User: I have an antibody Fv designed against ribonuclease I from Enterobacteriaceae.

Target: MPNTVACFGFDPDAYFGTMVRLNQEIKESEAGKFLADNYGKTVSRRDFDAAFAKSWGKENVKAVKLTCQGNPAYLTEIQISIKADAINAPLSANSFLPQPHPGNCGKTFVIDKVGY

Starting design: VH: EVQLVESGAEVKKPGASVKVSCKASGYGVADSSIHWVRQAPGQRLEWMGWIFLKSGRTKYSQKFQDRVTITRDTSASTAYMELSSLRSEDTAIYYCARVDEYFVLTLTGLRLIDIYYWGQGTLVTVSS VL: QSALTQPASVSGSPGQSITISCTGTSSNVGLYDAVSWFQQHPGKAPKLMLYDVSKRASGVSSRFSGSKSGNTASLTISGLQAEDEADYYCSSMTEDLIAVFGGGTKLTVL

Modelled complex:
Amino acid sequence: MPNTVACFGFDPDAYFGTMVRLNQEIKESEAGKFLADNYGKTVSRRDFDAAFAKSWGKENVKAVKLTCQGNPAYLTEIQISIKADAINAPLSANSFLPQPHPGNCGKTFVIDKVGY
Amino acid sequence: EVQLVESGAEVKKPGASVKVSCKASGYGVADSSIHWVRQAPGQRLEWMGWIFLKSGRTKYSQKFQDRVTITRDTSASTAYMELSSLRSEDTAIYYCARVDEYFVLTLTGLRLIDIYYWGQGTLVTVSS
Amino acid sequence: QSALTQPASVSGSPGQSITISCTGTSSNVGLYDAVSWFQQHPGKAPKLMLYDVSKRASGVSSRFSGSKSGNTASLTISGLQAEDEADYYCSSMTEDLIAVFGGGTKLTVL
């Protein structure tokens, strides 16, 4: 594929299917298990990052941006950056693109409903 | 620390060719594309084409496809744009832009992100 | 092929807010959220201001904001300052995987 945008531009089923597959892979990872096991609890960013690293490697924790709202901080969104050429294959340690901004959750936050 | 450095200004005669280089650096450069965009004096930005550095795959504007060739040297993280059969209207600043392309996954969405980092521009003057 | 339509010029006084529109089609602005805004001062390279419709590039003031509705993206600059005087370009990715740019908008701060 010359650019992964072409893979989705005229086929919404391929887009939706890819999104669902990738989210299932995250749900079944150690990070997904961590979120499910700690629903409603206050956790540390360090412990979440450790769970992510267990599946995907320490260098890839920077691919994850966590968005929180409120006081205490409630986790409202998880954004995971994935290399363009990795989108159509199972996730691996080489699939992720570390980014400079970890989000606004701080050192601790409450696991809320993010759907995992 | 993404940086792009273009080659120096060129003065050419009509009918000649010019080859402008663009050296990209910084994290993730192998997974980026280089776009070439020109701007004639007083005119809008005009997209010419791109190359994906990892694969060498290219896409060209229909306007330029017969005269432009975009290549790369992966070991040097450098792209090249060669424009042939130069005319006076090809006088312009030629910019390269590194475009970091990736997807952001959330529970409810998968979005394409394109982030542009621009080179300083290369003035090419075509005069007789 | 499809140029994005921007107003040729806009103006405002220091401290005011202005909005620059970028109108495309369902095959570009309406198709993807890959809409970017660039600021260009005379003689300088373009500078990325916004990407992903509304996300600010590193170091860009919160006075710059972006939105999209249907086939139209908008750049809003609040609290206008003299240094905001520049040309502003939008861009989008088309269905055919080419980049298209708007014609540019000259912002004058009076």

How does it sit on the target?

Model: Mainly through CDR-H3. H: and L: mark the binder's heavy and light chains, target residues have no prefix, and numbering is sequential along each chain rather than by an antibody scheme.

H:F103 and H:L105 form backbone hydrogen bonds with I82 and I80 on a target strand. H:L105 and H:L110 reach the helical surface around M19, while H:Y102 rests against S81 and L97. Nearby, H:D31 forms a salt bridge with K83, as does H:K54 with D85.

All structures and binding outcomes here are computed, not measured. Each mutant is built on and compared with the reference, the best design so far.

User: Would you keep the H:L110->T mutant or drop it?

Model: Drop it; predicted binding suffers badly. The CDR-H3 leucine lies against Y15, M19 and I87, and its backbone hydrogen-bonds to Y15. With threonine, no reliable pose emerges. A shorter, more polar side chain probably covers this hydrophobic patch poorly.

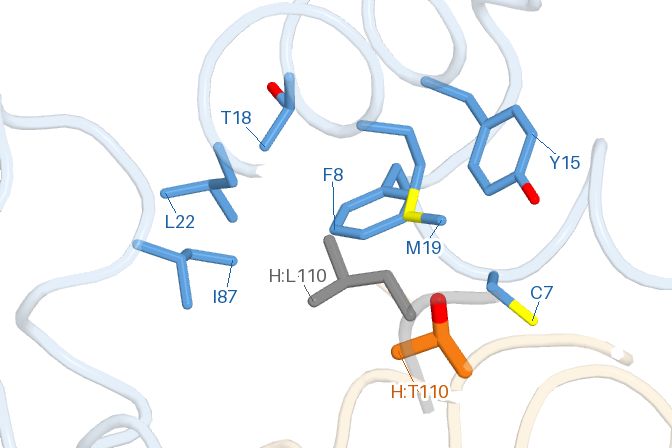
H:L110->T near Y15, M19 and I87, with the old side chain gray, the new one orange and target residues blue. Only one of the repeated predictions is pictured each time, with dashes for its possible hydrogen bonds; a bond that most other predictions lack is treated as absent in the text.

User: With H:L105->I, would you call the result a stronger or weaker binder?

Model: Much weaker, by prediction. Leucine fits among M19, L22, N23 and I82, between helix and strand, whereas the mutant cannot be placed with confidence. Isoleucine is similarly hydrophobic but branches closer to the backbone, so it may crowd the pairing with I80.

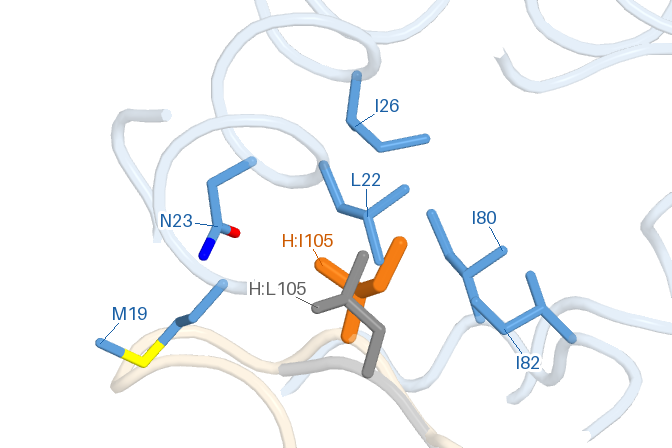
H:L105->I among M19, L22, N23, I80 and I82.

User: Would H:Y102->V bind more weakly than the reference, or more strongly?

Model: Far more weakly, the prediction says. This CDR-H3 tyrosine spans S81 and L97, and valine leaves the pose uncertain. It plausibly lacks the reach and flat surface that the ring supplies.

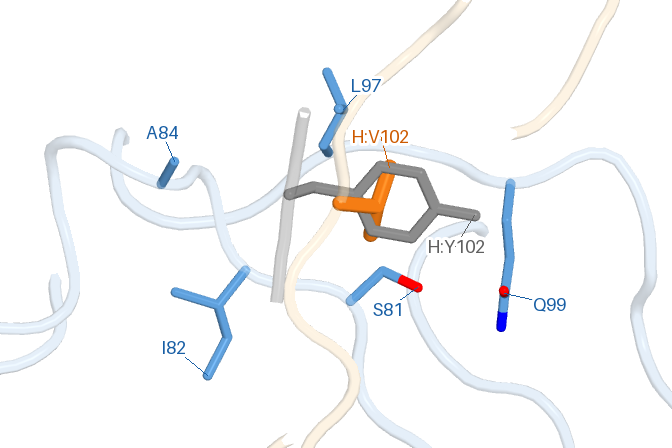
H:Y102->V beside S81, L97 and Q99.

User: What would you expect H:Y102->H to do to binding, if anything?

Model: I would expect it to weaken binding greatly. Histidine retains an aromatic ring, yet no dependable complex is found. Its smaller, more polar ring may be a poor substitute against S81 and L97, which suggests that aromaticity alone is insufficient.

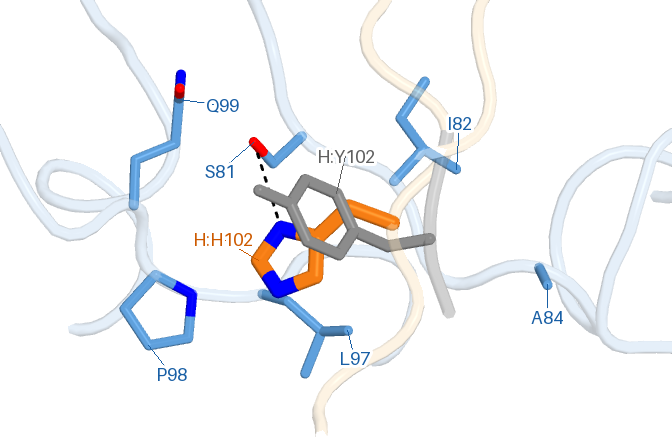
H:Y102->H with S81, L97, P98 and Q99.

User: True or false: with H:F103->D and H:G109->R, the design no longer binds as well as the reference.

Model: True; it is predicted to bind far less well. In the reference, H:F103 nestles against F8, A84 and I87, while H:G109, further along CDR-H3, only grazes Y15 and M19. The mutant has no trustworthy pose. Putting charges beside these largely nonpolar surfaces is probably costly, but either mutation could be responsible.

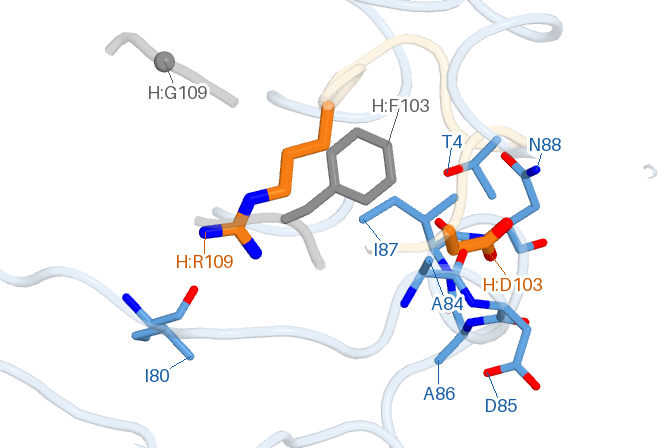
H:F103->D and H:G109->R laid onto the earlier design's pose, with A84, D85 and I87 drawn.

User: After H:T108->W and H:G109->L, does binding go down?

Model: Yes, computed binding falls steeply. Both CDR-H3 residues make only glancing contact, H:T108 with M19 and H:G109 with Y15 and M19, and the bulkier pair yields no convincing placement. There may be too little room, or the loop may need glycine's backbone freedom; the paired change cannot distinguish these.

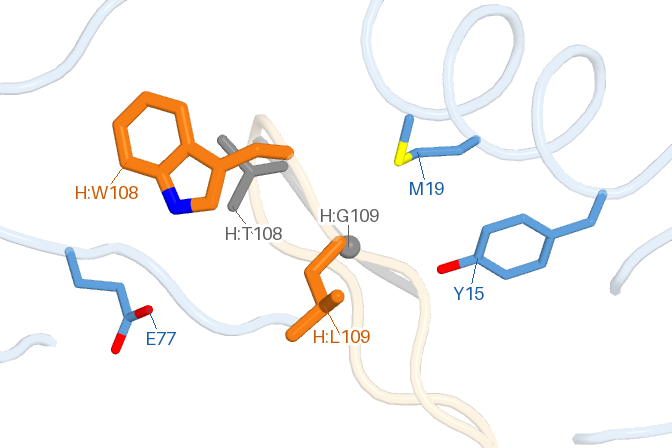
H:T108->W and H:G109->L with Y15, M19 and E77.

User: Is H:Y102->K one to keep or drop?

Model: Drop it; modelled binding is much worse. No clear arrangement replaces the tyrosine's packing against S81 and L97. Lysine has length, but it is flexible and charged, so reach without a broad ring seems inadequate too.

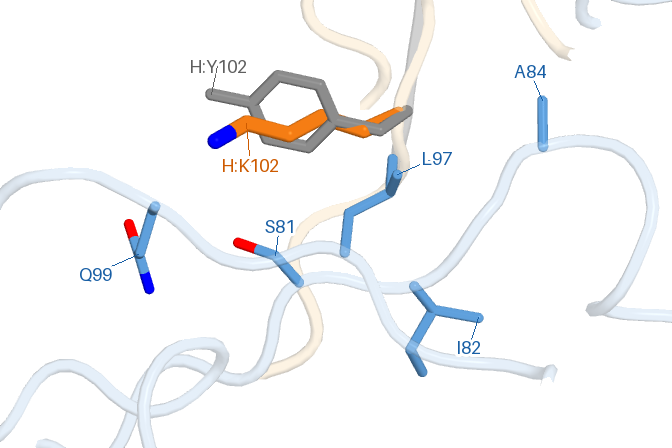
H:Y102->K near S81, L97 and Q99.

User: If H:Y27->S and H:F103->S are made together, is the binder stronger or weaker?

Model: Weaker, by a large predicted margin. H:Y27 in CDR-H1 normally leans on P98, and H:F103 on F8, A84 and I87. With serines, the pose is unresolved. Losing aromatic packing is a likely cause, though the share of each site is unknown.

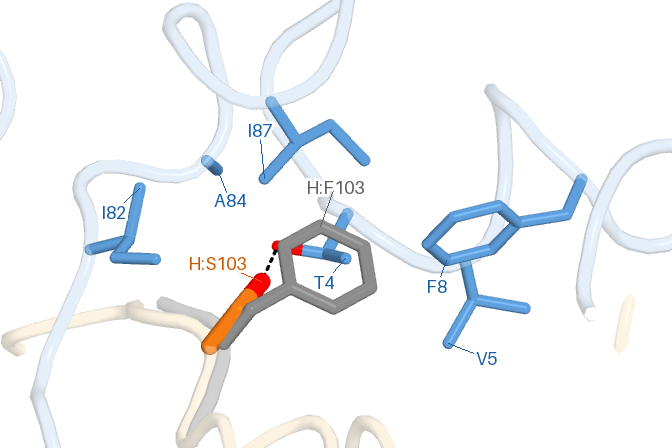
H:F103->S beside F8, A84 and I87.

User: Would H:R57->N bind more weakly or more strongly than the reference?

Model: More strongly, according to the prediction, so this mutant becomes the reference. The CDR-H2 arginine only brushes P2, and asparagine likewise just brushes M1 and P2. The side chain becomes shorter and neutral, but these faint contacts do not explain the gain.

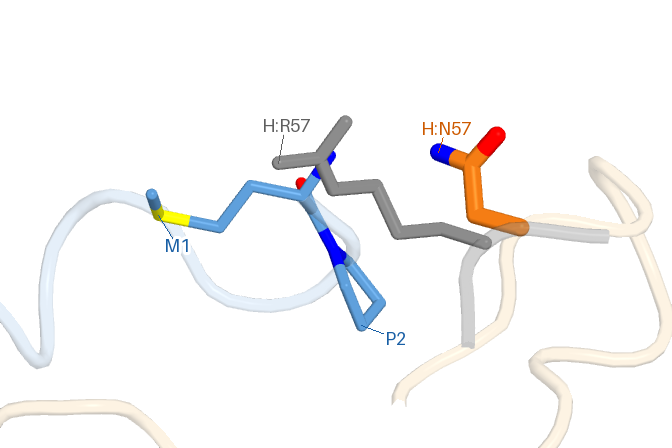
H:R57->N near M1 and P2.

User: What effect, if any, would you expect from H:Y102->D?

Model: A large loss of predicted binding. In the current reference, tyrosine lies against Q99 as well as S81 and L97; aspartate gives no credible pose. Together with valine, histidine and lysine, this suggests that the site prefers a large, neutral aromatic side chain.

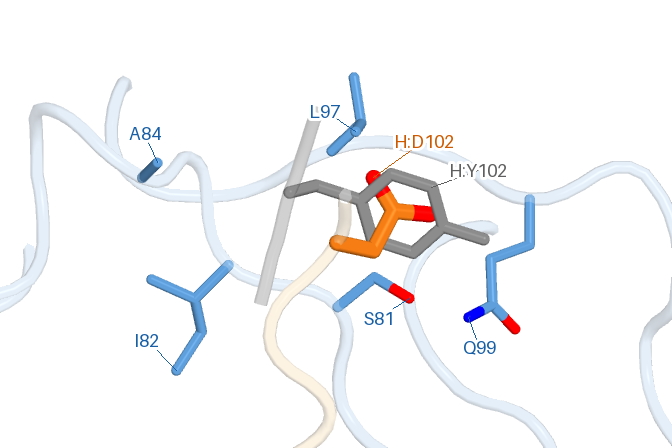
H:Y102->D alongside S81, L97 and Q99.

User: True or false: H:L110->K with L:L31->G binds less well than the reference.

Model: True, and the computed drop is large. H:L110 sits against Y15, T18, M19 and I87, and L:L31 in CDR-L1 against F10. The mutant cannot be positioned reliably. Lysine brings charge to a hydrophobic patch and glycine removes a packing side chain, so either or both could hurt.

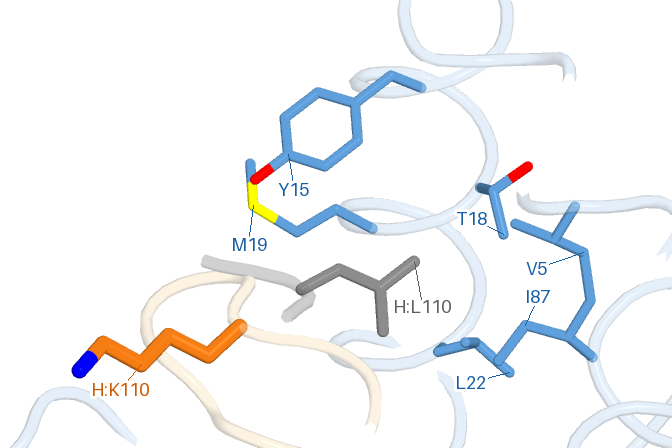
H:L110->K laid onto the earlier design's pose, near Y15, T18, M19 and I87.

User: Does binding go down after H:L105->W and L:Y32->W?

Model: No, predicted binding goes up, and both mutations join the reference. H:W105 retains the backbone pairing with I80 and the packing against L22 and N23. It gives up I82, but now lies against M19, I26, I80 and Y116 and hydrogen-bonds to N23. An indole offers a broad nonpolar face and an NH donor, which may suit this mixed surface.

In CDR-L1, L:Y32 skims G9, whereas L:W32 has no consistent contact. The pose also shifts: H:T106 and H:L107 lose their backbone hydrogen bonds to N23, and H:L110 leaves T18. The contacts point toward H:W105, but this pair alone cannot assign the credit.

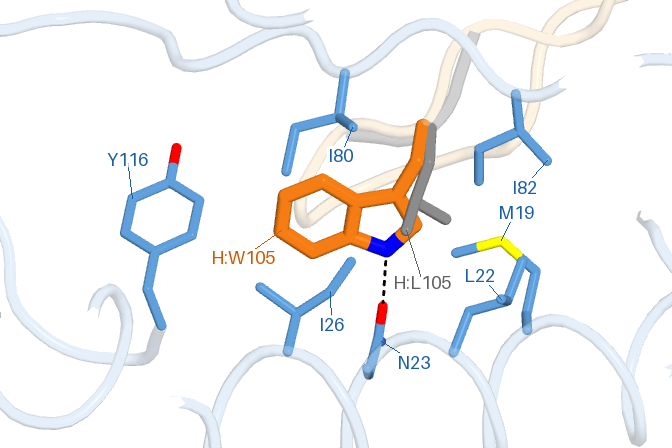
H:L105->W among M19, L22, N23, I26, I80 and Y116.

User: Would you keep or drop a mutant with H:D31->Y and H:F103->Y?

Model: Drop it; binding is predicted to suffer greatly. In CDR-H1, H:Y31 touches K83 and D85. The aspartate's unfavorable proximity to D85 is gone, but so is its salt bridge with K83. H:Y103 keeps the backbone bond to I82 and the packing against A84 and I87, exchanging F10 for F8.

The pose shifts, and H:L107 regains its backbone bond to N23. The lost salt bridge or a hydroxyl in nonpolar surroundings might explain the decline, but neither is isolated.

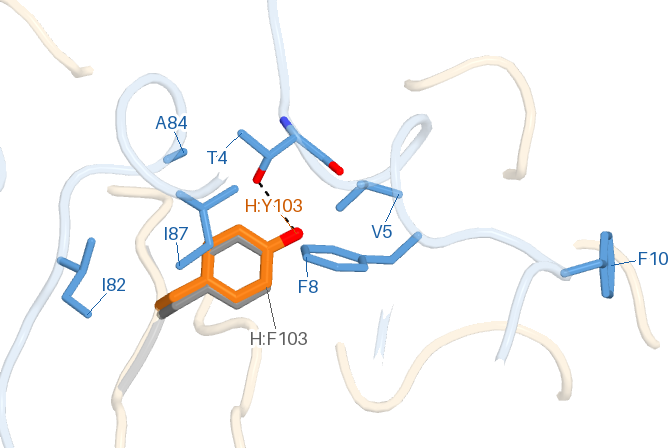
H:F103->Y with F8, F10, I82, A84 and I87.

User: Would you call the result of L:E95->F a stronger or weaker binder?

Model: Much stronger, as modelled, and it becomes the reference. The CDR-L3 glutamate hardly reaches P12, while phenylalanine settles against F10, A14, Y15 and T18. Replacing a charge with a ring probably lets the light chain cover this largely nonpolar patch.

The pose shifts as well. In CDR-H2, H:F52 now meets A84, and H:S55 and H:N57 hydrogen-bond to D85. H:K54 loses its salt bridge with D85, while H:D31 no longer sits near that like charge. Some of the benefit may come from this rearrangement.

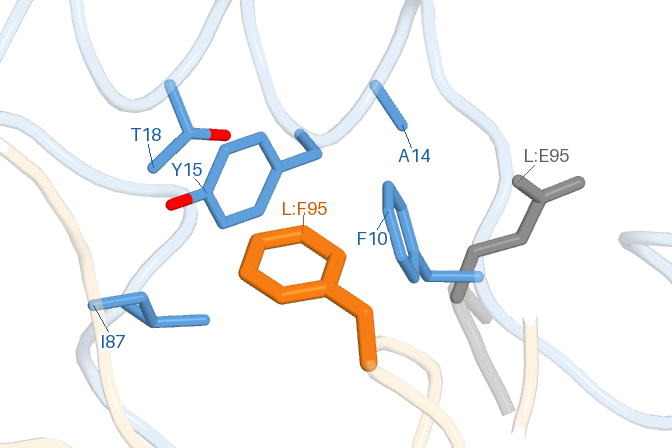
L:E95->F near F10, A14, Y15 and T18, with the old binder laid onto the new pose.

User: Would H:L107->V bind more weakly than the reference, or more strongly?

Model: Probably neither; the predictions are roughly equal, so leucine stays. In the reference, this CDR-H3 residue touches G115 and Y116 and has its backbone bond to N23. Valine keeps that bond and Y116 but loses G115, while L:S2 picks up F8. The G115 contact appears dispensable.

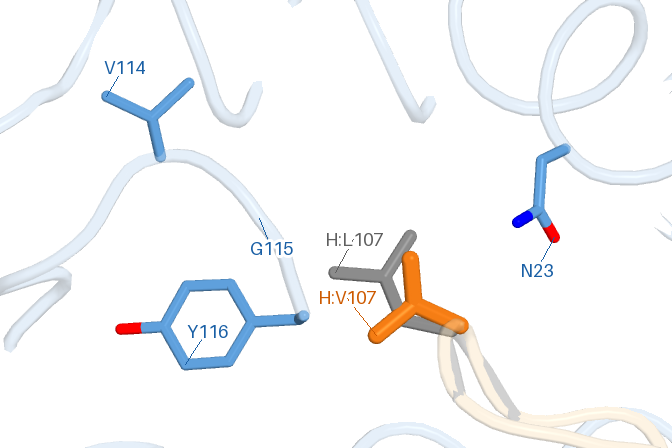
H:L107->V beside N23, G115 and Y116.

User: What would you expect H:W105->L to do to binding?

Model: Weaken it, by prediction, so tryptophan stays. Leucine preserves the backbone pairing with I80 and the contacts with L22 and N23, and touches I82. It loses the side-chain hydrogen bond to N23 and the packing against M19, I26 and I80. Elsewhere, H:T106 recovers its backbone bond to N23, and H:F52 leaves A84.

This reversal isolates the position and supports a contribution from tryptophan itself, probably through fuller packing and its hydrogen bond.

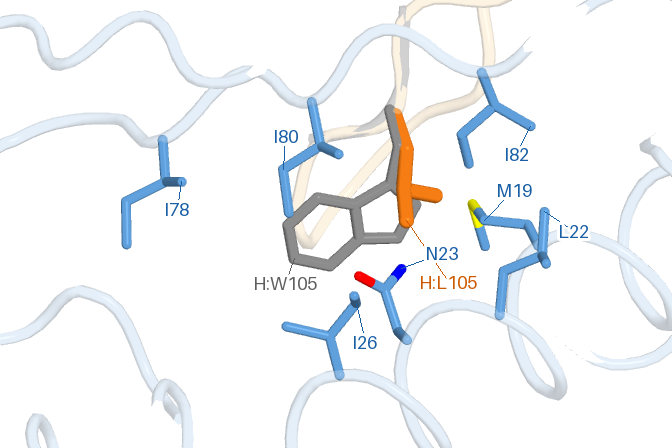
H:W105->L among M19, L22, N23, I26, I80 and I82.

User: True or false: with H:L107->M, the design no longer binds as well as the reference.

Model: False; computed binding is about the same, and the reference is unchanged. Methionine keeps Y116 but loses G115 and the backbone bond to N23. Meanwhile, L:T94 gains contact with F10 as L:W32 loses it. Leucine, valine and methionine all reach Y116, so a nonpolar side chain that does so may suffice.

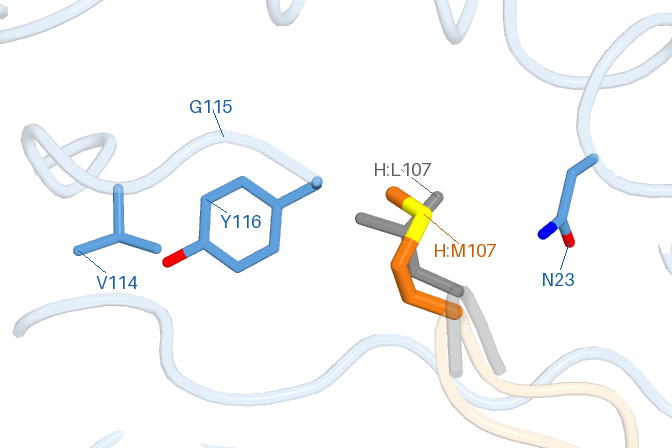
H:L107->M near N23, G115 and Y116.

User: Which design is best overall?

Model: The one carrying H:R57->N, H:L105->W, L:Y32->W and L:E95->F. Its interface is confidently modelled, and it is predicted to bind far better than the start.

Final design: VH: EVQLVESGAEVKKPGASVKVSCKASGYGVADSSIHWVRQAPGQRLEWMGWIFLKSGNTKYSQKFQDRVTITRDTSASTAYMELSSLRSEDTAIYYCARVDEYFVWTLTGLRLIDIYYWGQGTLVTVSS VL: QSALTQPASVSGSPGQSITISCTGTSSNVGLWDAVSWFQQHPGKAPKLMLYDVSKRASGVSSRFSGSKSGNTASLTISGLQAEDEADYYCSSMTFDLIAVFGGGTKLTVL

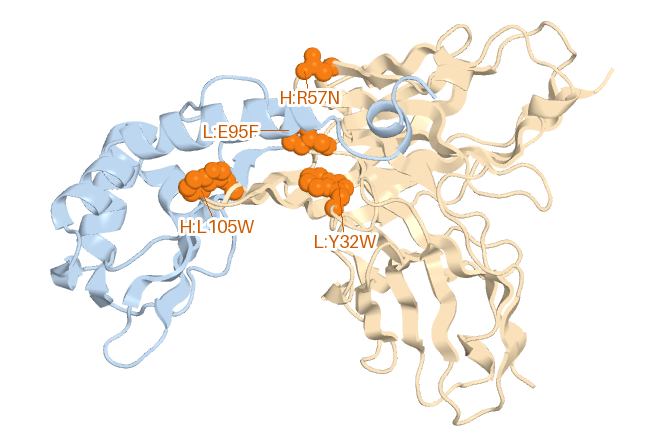
The whole final complex, with the target pale blue, the binder pale orange and side chains that differ from the start as orange spheres.

User: What does this target want from a binder?

Model: The predictions favor a CDR-H3 that pairs its backbone with I80 and I82 and covers the neighboring surface with large side chains. That means tyrosine at H:102 against S81, L97 and Q99, tryptophan at H:105 between helix and strand, and leucine at H:110 against Y15, M19 and L22. Phenylalanine at H:103 looks worth retaining, although its replacements all come with other mutations. H:107 is more permissive, accepting leucine, valine or methionine.

They also favor phenylalanine at L:95 against the patch around F10 and Y15. L:W32 ends up touching those residues too, though its own contribution is unknown. The charged edge has polar partners: H:D31 for K83, and H:S55 and H:N57 for D85.

The predictions argue against smaller or charged replacements at H:102, isoleucine at H:105 and threonine at H:110. Less certainly, because the evidence comes from paired mutations, they discourage polar replacements at H:103, charge at H:109 or H:110, added bulk at H:108 and H:109, and giving up the salt bridge with K83.